# Substitutions in a nanobody against LolA

The target is the outer membrane lipoprotein carrier protein LolA from Pseudomonadota.

Target sequence: MDPCFRGGDGKDRLGVRRNLFALLFCATVATAAAPPPAGPDLARVERYLNDIRSLKAEFIQVAPDGVVTEGKVTMERPGKLRFEYQPGVPILVVADGATLTFVDYDVKQVTRWPISETPLGILVAKTINLTKALTVTTRHGEDGLLRVVVVDPKKTDQGYITLIFEDPPLTLRAWEVTDPQGYVTRVTLVNPVTNTDVPDKLFTFNDPRTLPFKKIGPR

Starting nanobody, numbered sequentially rather than by an antibody scheme: QVQLQESGGGLVQAGGSLRLSCAASGRIFNIGPMGWYRQAPGKERELVATIFTTGLEVYADSVRGRFTIARDNAKNTVYLQMNSLNPEDTAVYYCNANVRPRGETKAENYWGQGTQVTVSS

Co-folded model of the target and the binder:
Amino acid sequence: MDPCFRGGDGKDRLGVRRNLFALLFCATVATAAAPPPAGPDLARVERYLNDIRSLKAEFIQVAPDGVVTEGKVTMERPGKLRFEYQPGVPILVVADGATLTFVDYDVKQVTRWPISETPLGILVAKTINLTKALTVTTRHGEDGLLRVVVVDPKKTDQGYITLIFEDPPLTLRAWEVTDPQGYVTRVTLVNPVTNTDVPDKLFTFNDPRTLPFKKIGPR
Amino acid sequence: QVQLQESGGGLVQAGGSLRLSCAASGRIFNIGPMGWYRQAPGKERELVATIFTTGLEVYADSVRGRFTIARDNAKNTVYLQMNSLNPEDTAVYYCNANVRPRGETKAENYWGQGTQVTVSS
């Protein structure tokens, strides 16, 4: 049974967002001041992330409007990642070590950014340093998850990323990318596998503008 | 077409307080992060505090616990309450906001002209 084929789940985009906003507002009012980041939590997270050289997983993505998509994610430090979406979504996101490329095969568009100028860049940095040049806040939520908010103070106009861990044992479960307008995209990892060999060929893409029409697609 | 106007700077004795305000005006579609940077003579401009539309507040380590940032979205205004000021806080303070102007498809960073804060010992 293909989960992406159940895509007509009828999300109430505005209602879901308004309900989540109300919950966030109540939680904010209830807390007078967050405790300072715990040094042991930050050090544990930094070590954990640096111990992951590669990661492969299925993912579930929830967009700000509530639309759910699925796919496969592969990451390898430094700077390599691939988001491959479910059949019917003509999008590929791939980074080759320096450049993040967004490919839309439906309209044959290719857009590029330096990977270091995206919130995802921290996950694939050569060495992950959470204390140098970044502002990091850790917090344990009522759901029992450890949230690590990572902000680049020189790039606040690009938004920020929140890393979400199960603990104990410390295990990366998900992340949320918050754009400058406050819209949140959540990615949840399913069946992650770390530190396997990953072929470099995986971090390439077929340019839809140079291929025969019958070969247009993420592969 | 979009302007940021700071106010509230001045001269204050060590241990004192000041409150900075910055209002965004003009043809605004929406505003993302708003914040404060400062620059002392001979130094690079540095972040003091930023507040995101989500309510997330970010502070430089040197001001954490002494400064508080807040925003009023209805007035497109950001505030910086500065308590327990010391001479090292002496700088020009600049308002910064990520603003999408009406009729534009992209947001850009806008800066105020700066307001001087001087803390005497």
């Amino acid at each position: 049974m293909d989960p992406c084929f159940r895509g007509g789940d009828g999300k109430d985009r505005l209602g879901v967002r308004r309900n989540l906003f109300a919950l966030l507002f109540c939680a904010t009012v209830a807390t007078a001041a967050a405790p300072p980041p715990a040094g042991p939590d930050l050090a544990r997270v930094e070590r954990y992330l640096n111990d992951i050289r590669s990661l492969k997983a299925e993912f579930i993505q929830v967009a700000p409007d509530g639309v759910v998509t699925e796919g496969k994610v592969t990451m390898e430090r430094p700077g390599k990642l691939r988001f491959e979406y479910q059949p019917g979504v003509p999008i590929l996101v791939v980074a080759d070590g320096a450049t993040l490329t967004f490919v839309d095969y439906d309209v044959k568009q290719v857009t590029r950014w330096p990977i270091s100028e995206t919130p995802l860049g921290i996950l694939v940095a050569k060495t992950i340093n959470l204390t140098k040049a970044l502002t990091v806040t850790t917090r344990h939520g009522e759901d029992g998850l450890l949230r690590v908010v990572v902000v680049d103070p020189k790039k606040t106009d690009q938004g920020y990323i929140t890393l979400i861990f199960e603990d104990p044992p410390l295990t990366l479960r998900a992340w949320e990318v918050t754009d400058p307008q406050g819209y949140v995209t959540r990615v949840t990892l399913v069946n992650p596998v770390t530190n396997t060999d990953v072929p470099d060929k995986l971090f390439t893409f077929n340019d839809p503008r140079t291929l025969p029409f019958k070969k247009i697609g993420p592969r | 077409q979009v302007q940021l106007q700071e106010s509230g700077g001045g001269l204050v004795q060590a241990g004192g307080s000041l409150r900075l305000s910055c209002a965004a005006s003009g043809r605004i579609f929406n505003i993302g992060p708003m914040g404060w940077y400062r620059q002392a003579p001979g130094k690079e401009r540095e972040l003091v505090a930023t507040i995101f539309t989500t309510g997330l507040e970010v502070y430089a380590d040197s001001v954490r616990g002494r400064f508080t940032i807040a925003r009023d979205n209805a007035k497109n205004t950001v505030y910086l309450q500065m308590n327990s000021l010391n001479p090292e806080d002496t700088a020009v303070y600049y308002c910064n906001a990520n603003v999408r102007p009406r009729g534009e498809t992209k947001a850009e960073n806008y800066w105020g002209q700066g307001t001087q804060v001087t803390v005497s010992s």

All structures and binding effects described here are computed predictions, not measurements.

1. The starting nanobody is the first template, and its Thr50 in CDR2 rests against LolA Thr156. What does T50N do? The variant is predicted to bind far worse, with no reliable placement on the target, so Thr50 stays. Asparagine is longer and lacks threonine's methyl group, which may make it a poor fit beside Thr156.

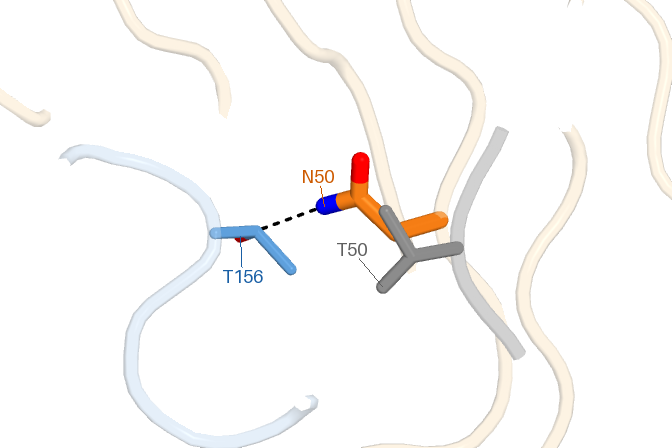
T50N beside Thr156, with the old side chain in gray, the new one in orange and the target in blue. Dashes in these pictures mark polar contacts in a single prediction; the description keeps to bonds found in a majority of the models.

2. Gly32 in CDR1 only grazes the target's Pro180. How does G32E fare? It is predicted to be severely damaging, and the template is unchanged. No dependable complex emerges to show why, but a long, charged side chain may lack room here, or CDR1 may need glycine's backbone freedom.

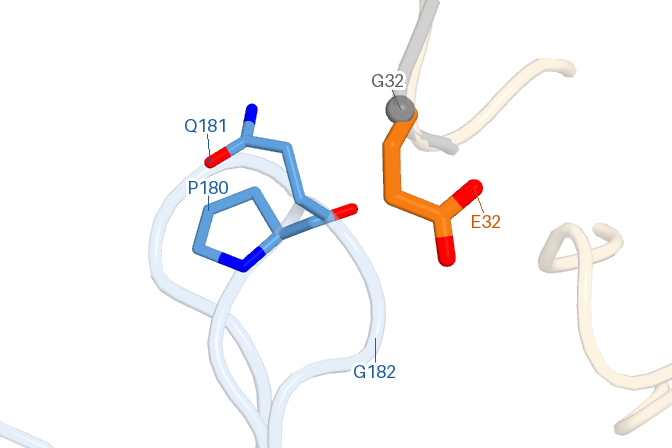
G32E with LolA Pro180, Gln181 and Gly182.

3. Leu56 in CDR2 lies against the ring of LolA Tyr160. What follows from L56M? Binding is predicted to be much worse, and the nanobody's position becomes uncertain, so the substitution is dropped. Both residues are hydrophobic, which suggests that shape matters: flexible, unbranched methionine may fit less snugly.

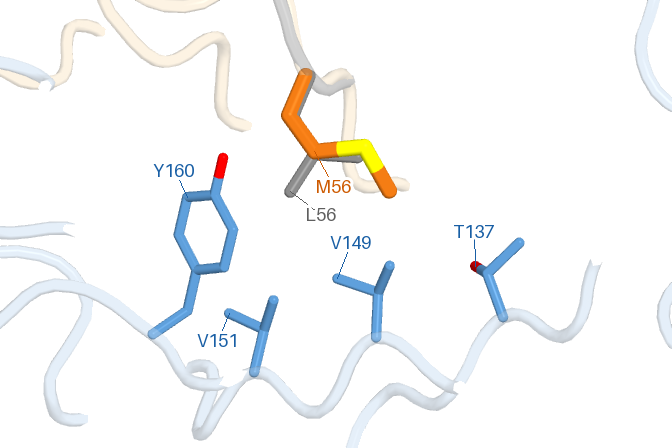
L56M with LolA Thr137, Val149, Val151 and Tyr160.

4. In CDR2, Val58 contacts the target's Thr135 and Val151, while Tyr59 brushes Thr135. In CDR3, Asn98 meets the target's Asp157. What happens with V58P, Y59L and N98D together? The set is predicted to be highly damaging, gives no credible binding mode and is discarded. Proline could distort the CDR2 strand, and Asp98 could repel LolA Asp157, but the individual effects cannot be separated.

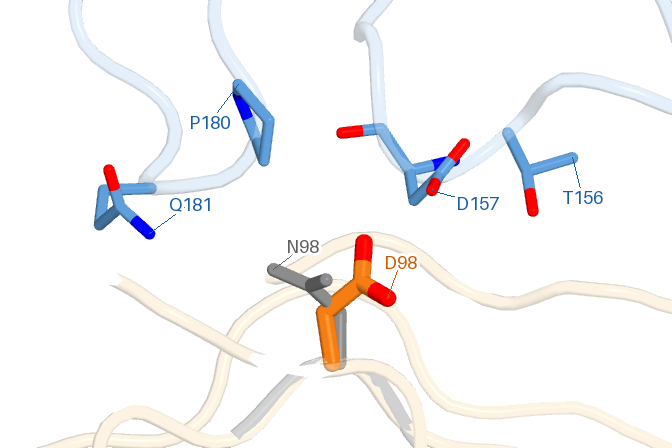
N98D with LolA Thr156, Asp157, Pro180 and Gln181.

5. What if that same Asn98, next to LolA Asp157, is changed alone by N98L? The substitution is predicted to be tolerated, with no clear gain, so the template keeps asparagine. Leu98 touches both Asp157 and Pro180 of the target. However, the binder's Thr53 loses its packing against Gln181 and its hydrogen bond to the Gly182 backbone, and its Asn109 stops packing against Asp157. The gain and the losses may roughly cancel.

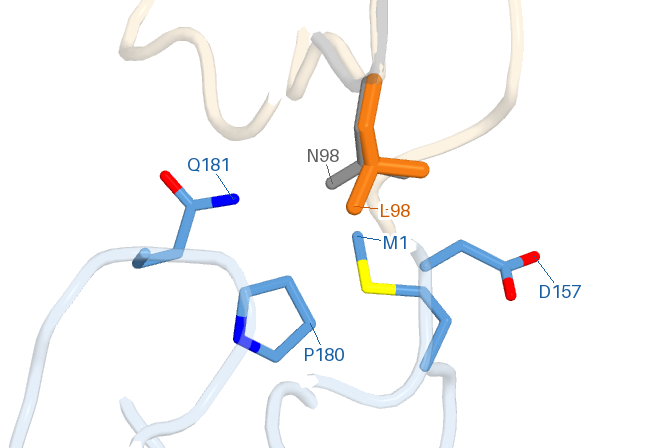
N98L with LolA Asp157, Pro180 and Gln181.

6. Phe52 in CDR2 sits among LolA Val151, Thr156 and Tyr160. How does F52S affect binding? This variant is predicted to bind far worse and is set aside. It has no well-defined bound position, probably because small, polar serine cannot replace the broad packing surface of a ring.

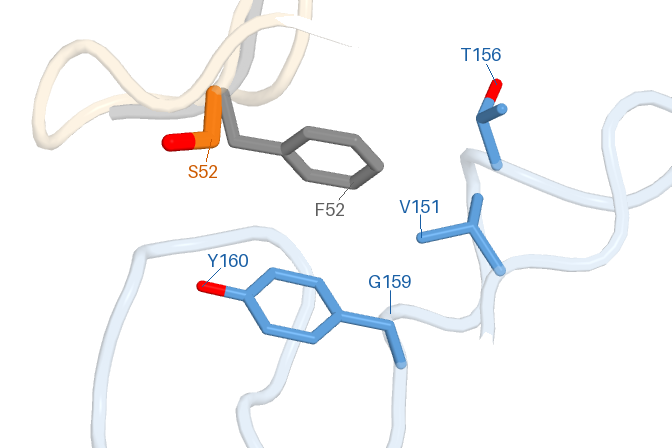
F52S with LolA Val151, Thr156, Gly159 and Tyr160.

7. The template's Leu56 still leans on the target's Tyr160. What does L56V do? It is predicted to be advantageous, and this variant becomes the template. Val56 keeps the Tyr160 contact and adds LolA Val149. As the nanobody shifts, its Phe52 reaches the target's Gly159 and its Val58 reaches Pro153, although its Thr53 lets go of Gln181 and Gly182. Given the result with methionine, a compact, branched hydrophobic residue may let CDR2 settle more closely.

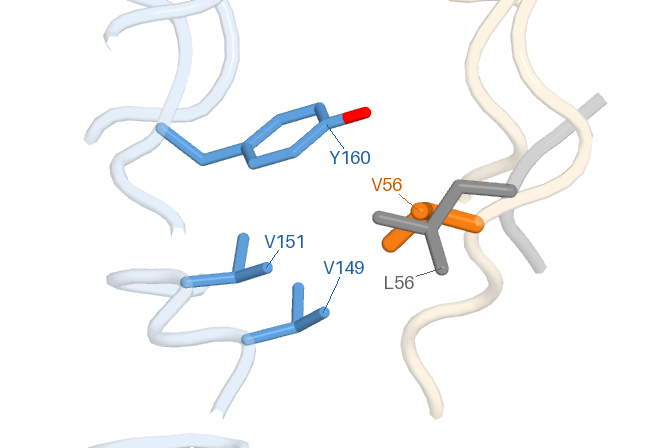
L56V with LolA Val149, Val151 and Tyr160.

8. Pro33 in CDR1 rests on LolA Pro180. What is the effect of P33N? The variant is predicted to bind far better and takes over as the template. Asn33 still touches Pro180, forms a backbone-to-backbone hydrogen bond with it, and also bonds to the backbone of LolA Thr156. The nanobody moves, so that its Asn98 gains a backbone hydrogen bond to the target's Gln181 and its Ala107 packs there too, while its Phe52 leaves Val151. Proline has no backbone NH to donate, so supplying one probably explains part of the gain.

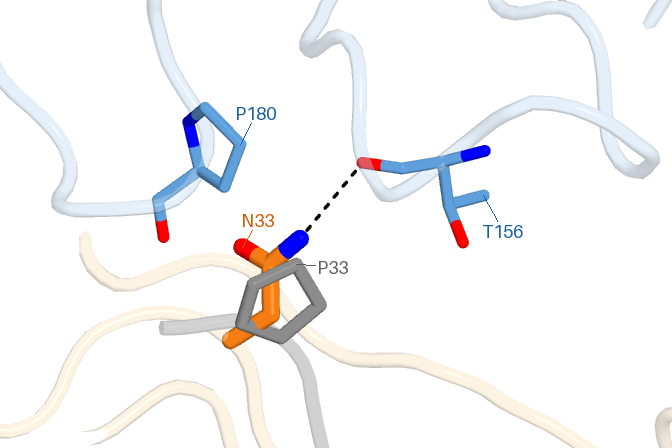
P33N with LolA Thr156 and Pro180.

9. In CDR2, Phe52 now contacts the target's Thr156, Gly159 and Tyr160, while Thr50 and Glu57 lightly touch its Thr156 and Thr135, respectively. How do T50R, F52K and E57D fare together? They are predicted to be very damaging and are not kept. No trustworthy complex results. Losing the ring and placing two long, positive side chains near uncharged residues are plausible causes, though no substitution is tested alone here.

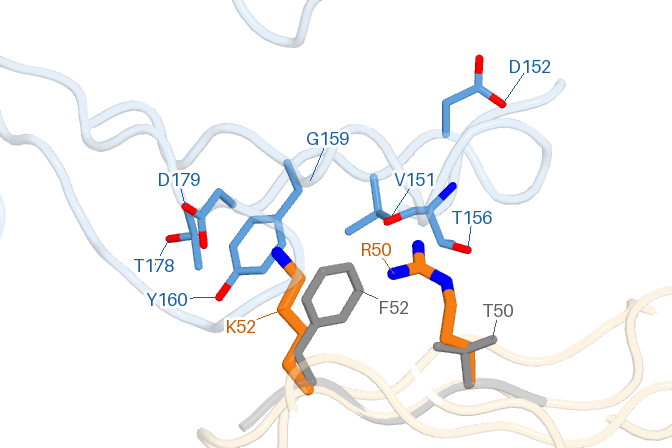
F52K and T50R with LolA residues including Val151, Thr156, Gly159 and Tyr160.

10. Asn30 in CDR1 hydrogen-bonds to LolA Gln181, Phe52 lies against LolA Thr156, Gly159 and Tyr160, and Asn109 in CDR3 just reaches LolA Asp157. What comes of N30S, F52Y and N109Q? The variant is predicted to bind better, and all three enter the template. Ser30 keeps the bond to Gln181, and Gln109 packs against Asp157. Tyr52 retains the ring's contacts, adds the target's Pro180 and hydrogen-bonds to the Thr156 backbone. In the shifted complex, framework Tyr37 also bonds to Thr156, while the binder's Asn33 gives up its Thr156 bond and its Pro180 packing. The new hydroxyl may help, but the credit belongs to the set.

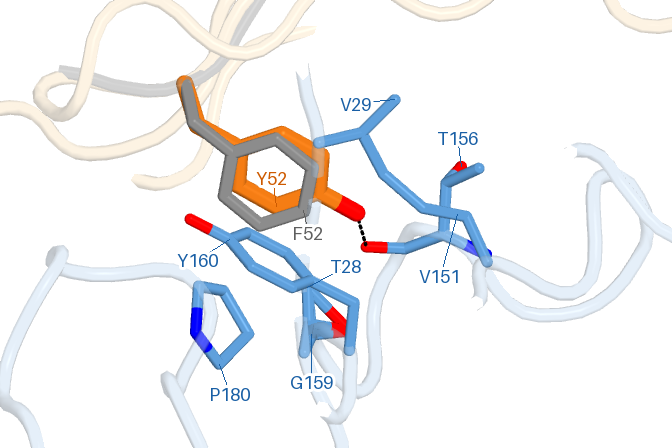
F52Y with LolA residues including Thr156, Gly159, Tyr160 and Pro180.

11. The binder's Tyr52 bonds to the target's Thr156 backbone, its Thr54 in CDR2 bonds to Tyr160, and its Asn98 touches Pro180 and bonds to Gln181. What do Y52F, T54S and N98V do? Predicted binding is much worse, so the template stands. Ser54 preserves its bond, but Phe52 loses the Thr156 bond and the Pro180 contact, and Val98 keeps only its Pro180 packing. The nanobody shifts, gaining packing through Asn33 and Val58 but losing the contacts made by Ser30, Tyr37 and Gln109. Leucine was tolerated at position 98 before the Gln181 bonds appeared, so the cost may lie in dismantling the newer hydrogen-bond network.

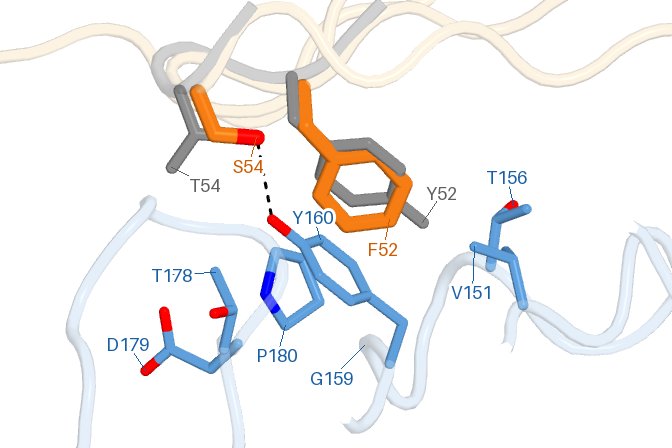
Y52F and T54S with LolA residues including Thr156, Gly159, Tyr160 and Pro180.

12. Besides its hydrogen bond, the template's Tyr52 packs against LolA Thr156, Gly159, Tyr160 and Pro180. What does Y52K alone do? It is predicted to be severely damaging, with no convincing docked arrangement, and tyrosine stays. Lysine is long but has no flat face, and together with the serine result this suggests that the site needs an aromatic ring.

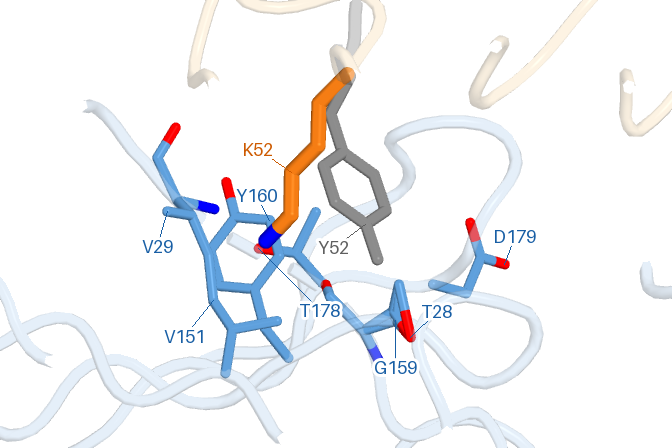
Y52K with LolA residues including Val151, Gly159 and Tyr160.

13. The binder's Asn33 shares a backbone bond with LolA Pro180, its Tyr52 sits between the Thr156 and Pro180 loops, and its Val56 contacts Val149 and Tyr160. How do N33V, Y52S and V56T fare? This variant is predicted to bind far worse, cannot be placed reliably and is dropped. Ring loss may be enough, as with F52S, although the other substitutions could contribute.

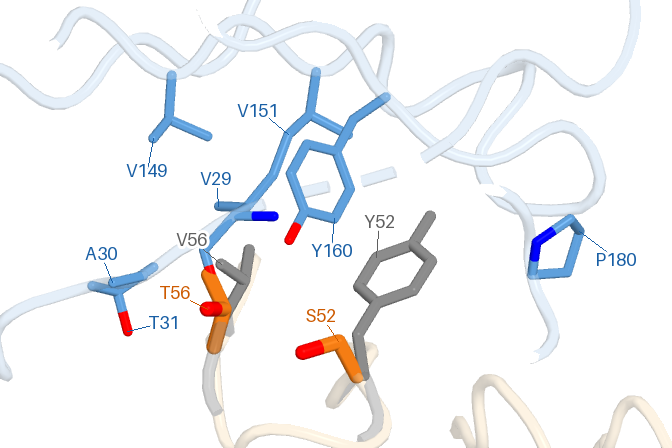
Y52S and V56T with LolA residues including Val149, Val151, Tyr160 and Pro180.

14. The template's Asn33 holds the target's Pro180 through a bond between their backbones. What happens with N33D? The variant is predicted to bind worse, so asparagine remains. The backbone bond survives, but the nanobody shifts. Its Thr50 and Tyr52 lose packing against LolA Thr156, its framework Leu47 moves from Pro153 to Thr156, and its Val58 picks up Leu134. Repulsion from the target's nearby Asp157 is possible, though the contacts do not establish it.

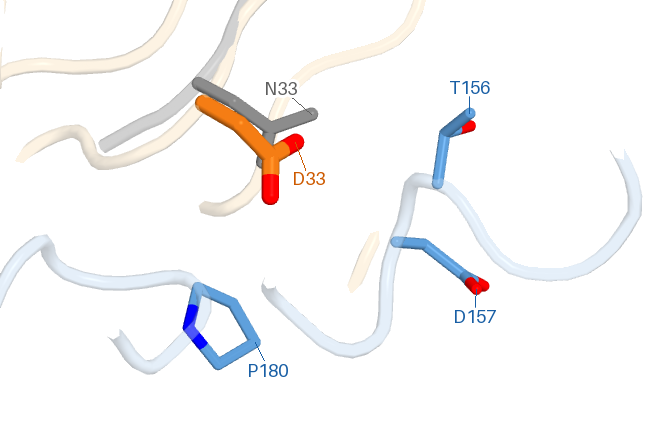
N33D with LolA Thr156, Asp157 and Pro180.

15. Thr105 and Lys106 in CDR3 make no lasting contact with LolA, whereas the binder's Tyr52 engages Thr156, Gly159, Tyr160 and Pro180. What is the result of Y52K, T105I and K106L? The combination is predicted to be highly damaging, leaving the template as it is. No reliable complex forms in the model. Y52K alone behaves similarly, so the CDR3 substitutions apparently offer no rescue.

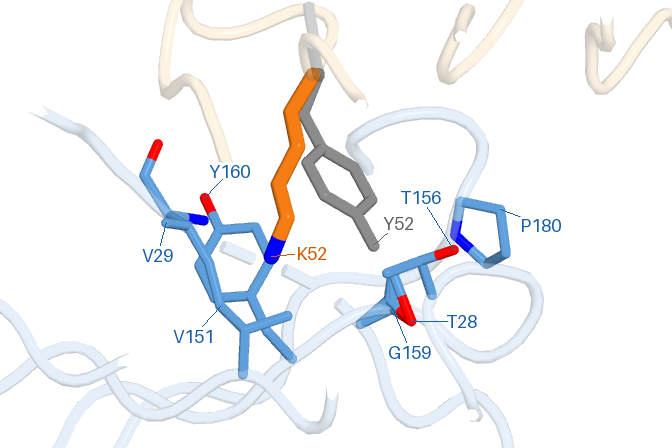
Y52K with LolA residues including Thr156, Gly159, Tyr160 and Pro180.

The best design is variant 10, which carries N30S, P33N, F52Y, L56V and N109Q. It is predicted to bind far better than the starting nanobody, and its interface is modelled with confidence.

Final sequence: QVQLQESGGGLVQAGGSLRLSCAASGRIFSIGNMGWYRQAPGKERELVATIYTTGVEVYADSVRGRFTIARDNAKNTVYLQMNSLNPEDTAVYYCNANVRPRGETKAEQYWGQGTQVTVSS

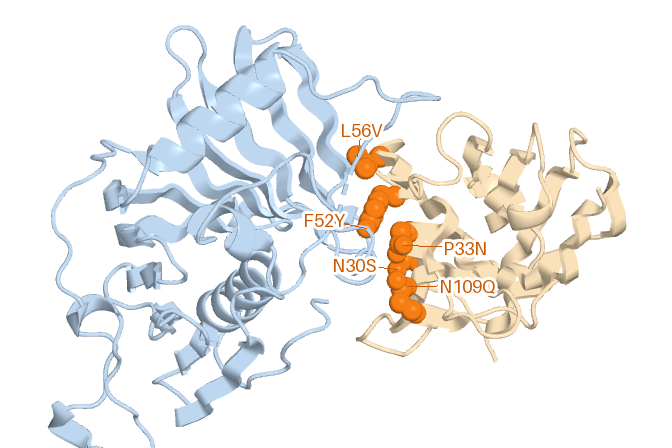
The final complex, with LolA in pale blue, the nanobody in pale orange and the side chains that differ from the start as orange spheres.

Against LolA, the predictions favor an aromatic residue at binder position 52, with the best design's tyrosine both packing between two target loops and bonding to the Thr156 backbone. They also favor compact, hydrophobic valine at 56, against the target's Val149 and Tyr160, and neutral asparagine at 33, whose backbone can bond to Pro180. Around this core, the binder's Ser30 and Asn98 hydrogen-bond to Gln181, its Tyr37 to Thr156 and its Thr54 to Tyr160, while its Leu47 and Val58 cover Pro153. The predictions argue against removing the ring at 52, placing methionine at 56 or asparagine at 50, keeping proline at 33, or introducing an acidic residue at 32 or 33.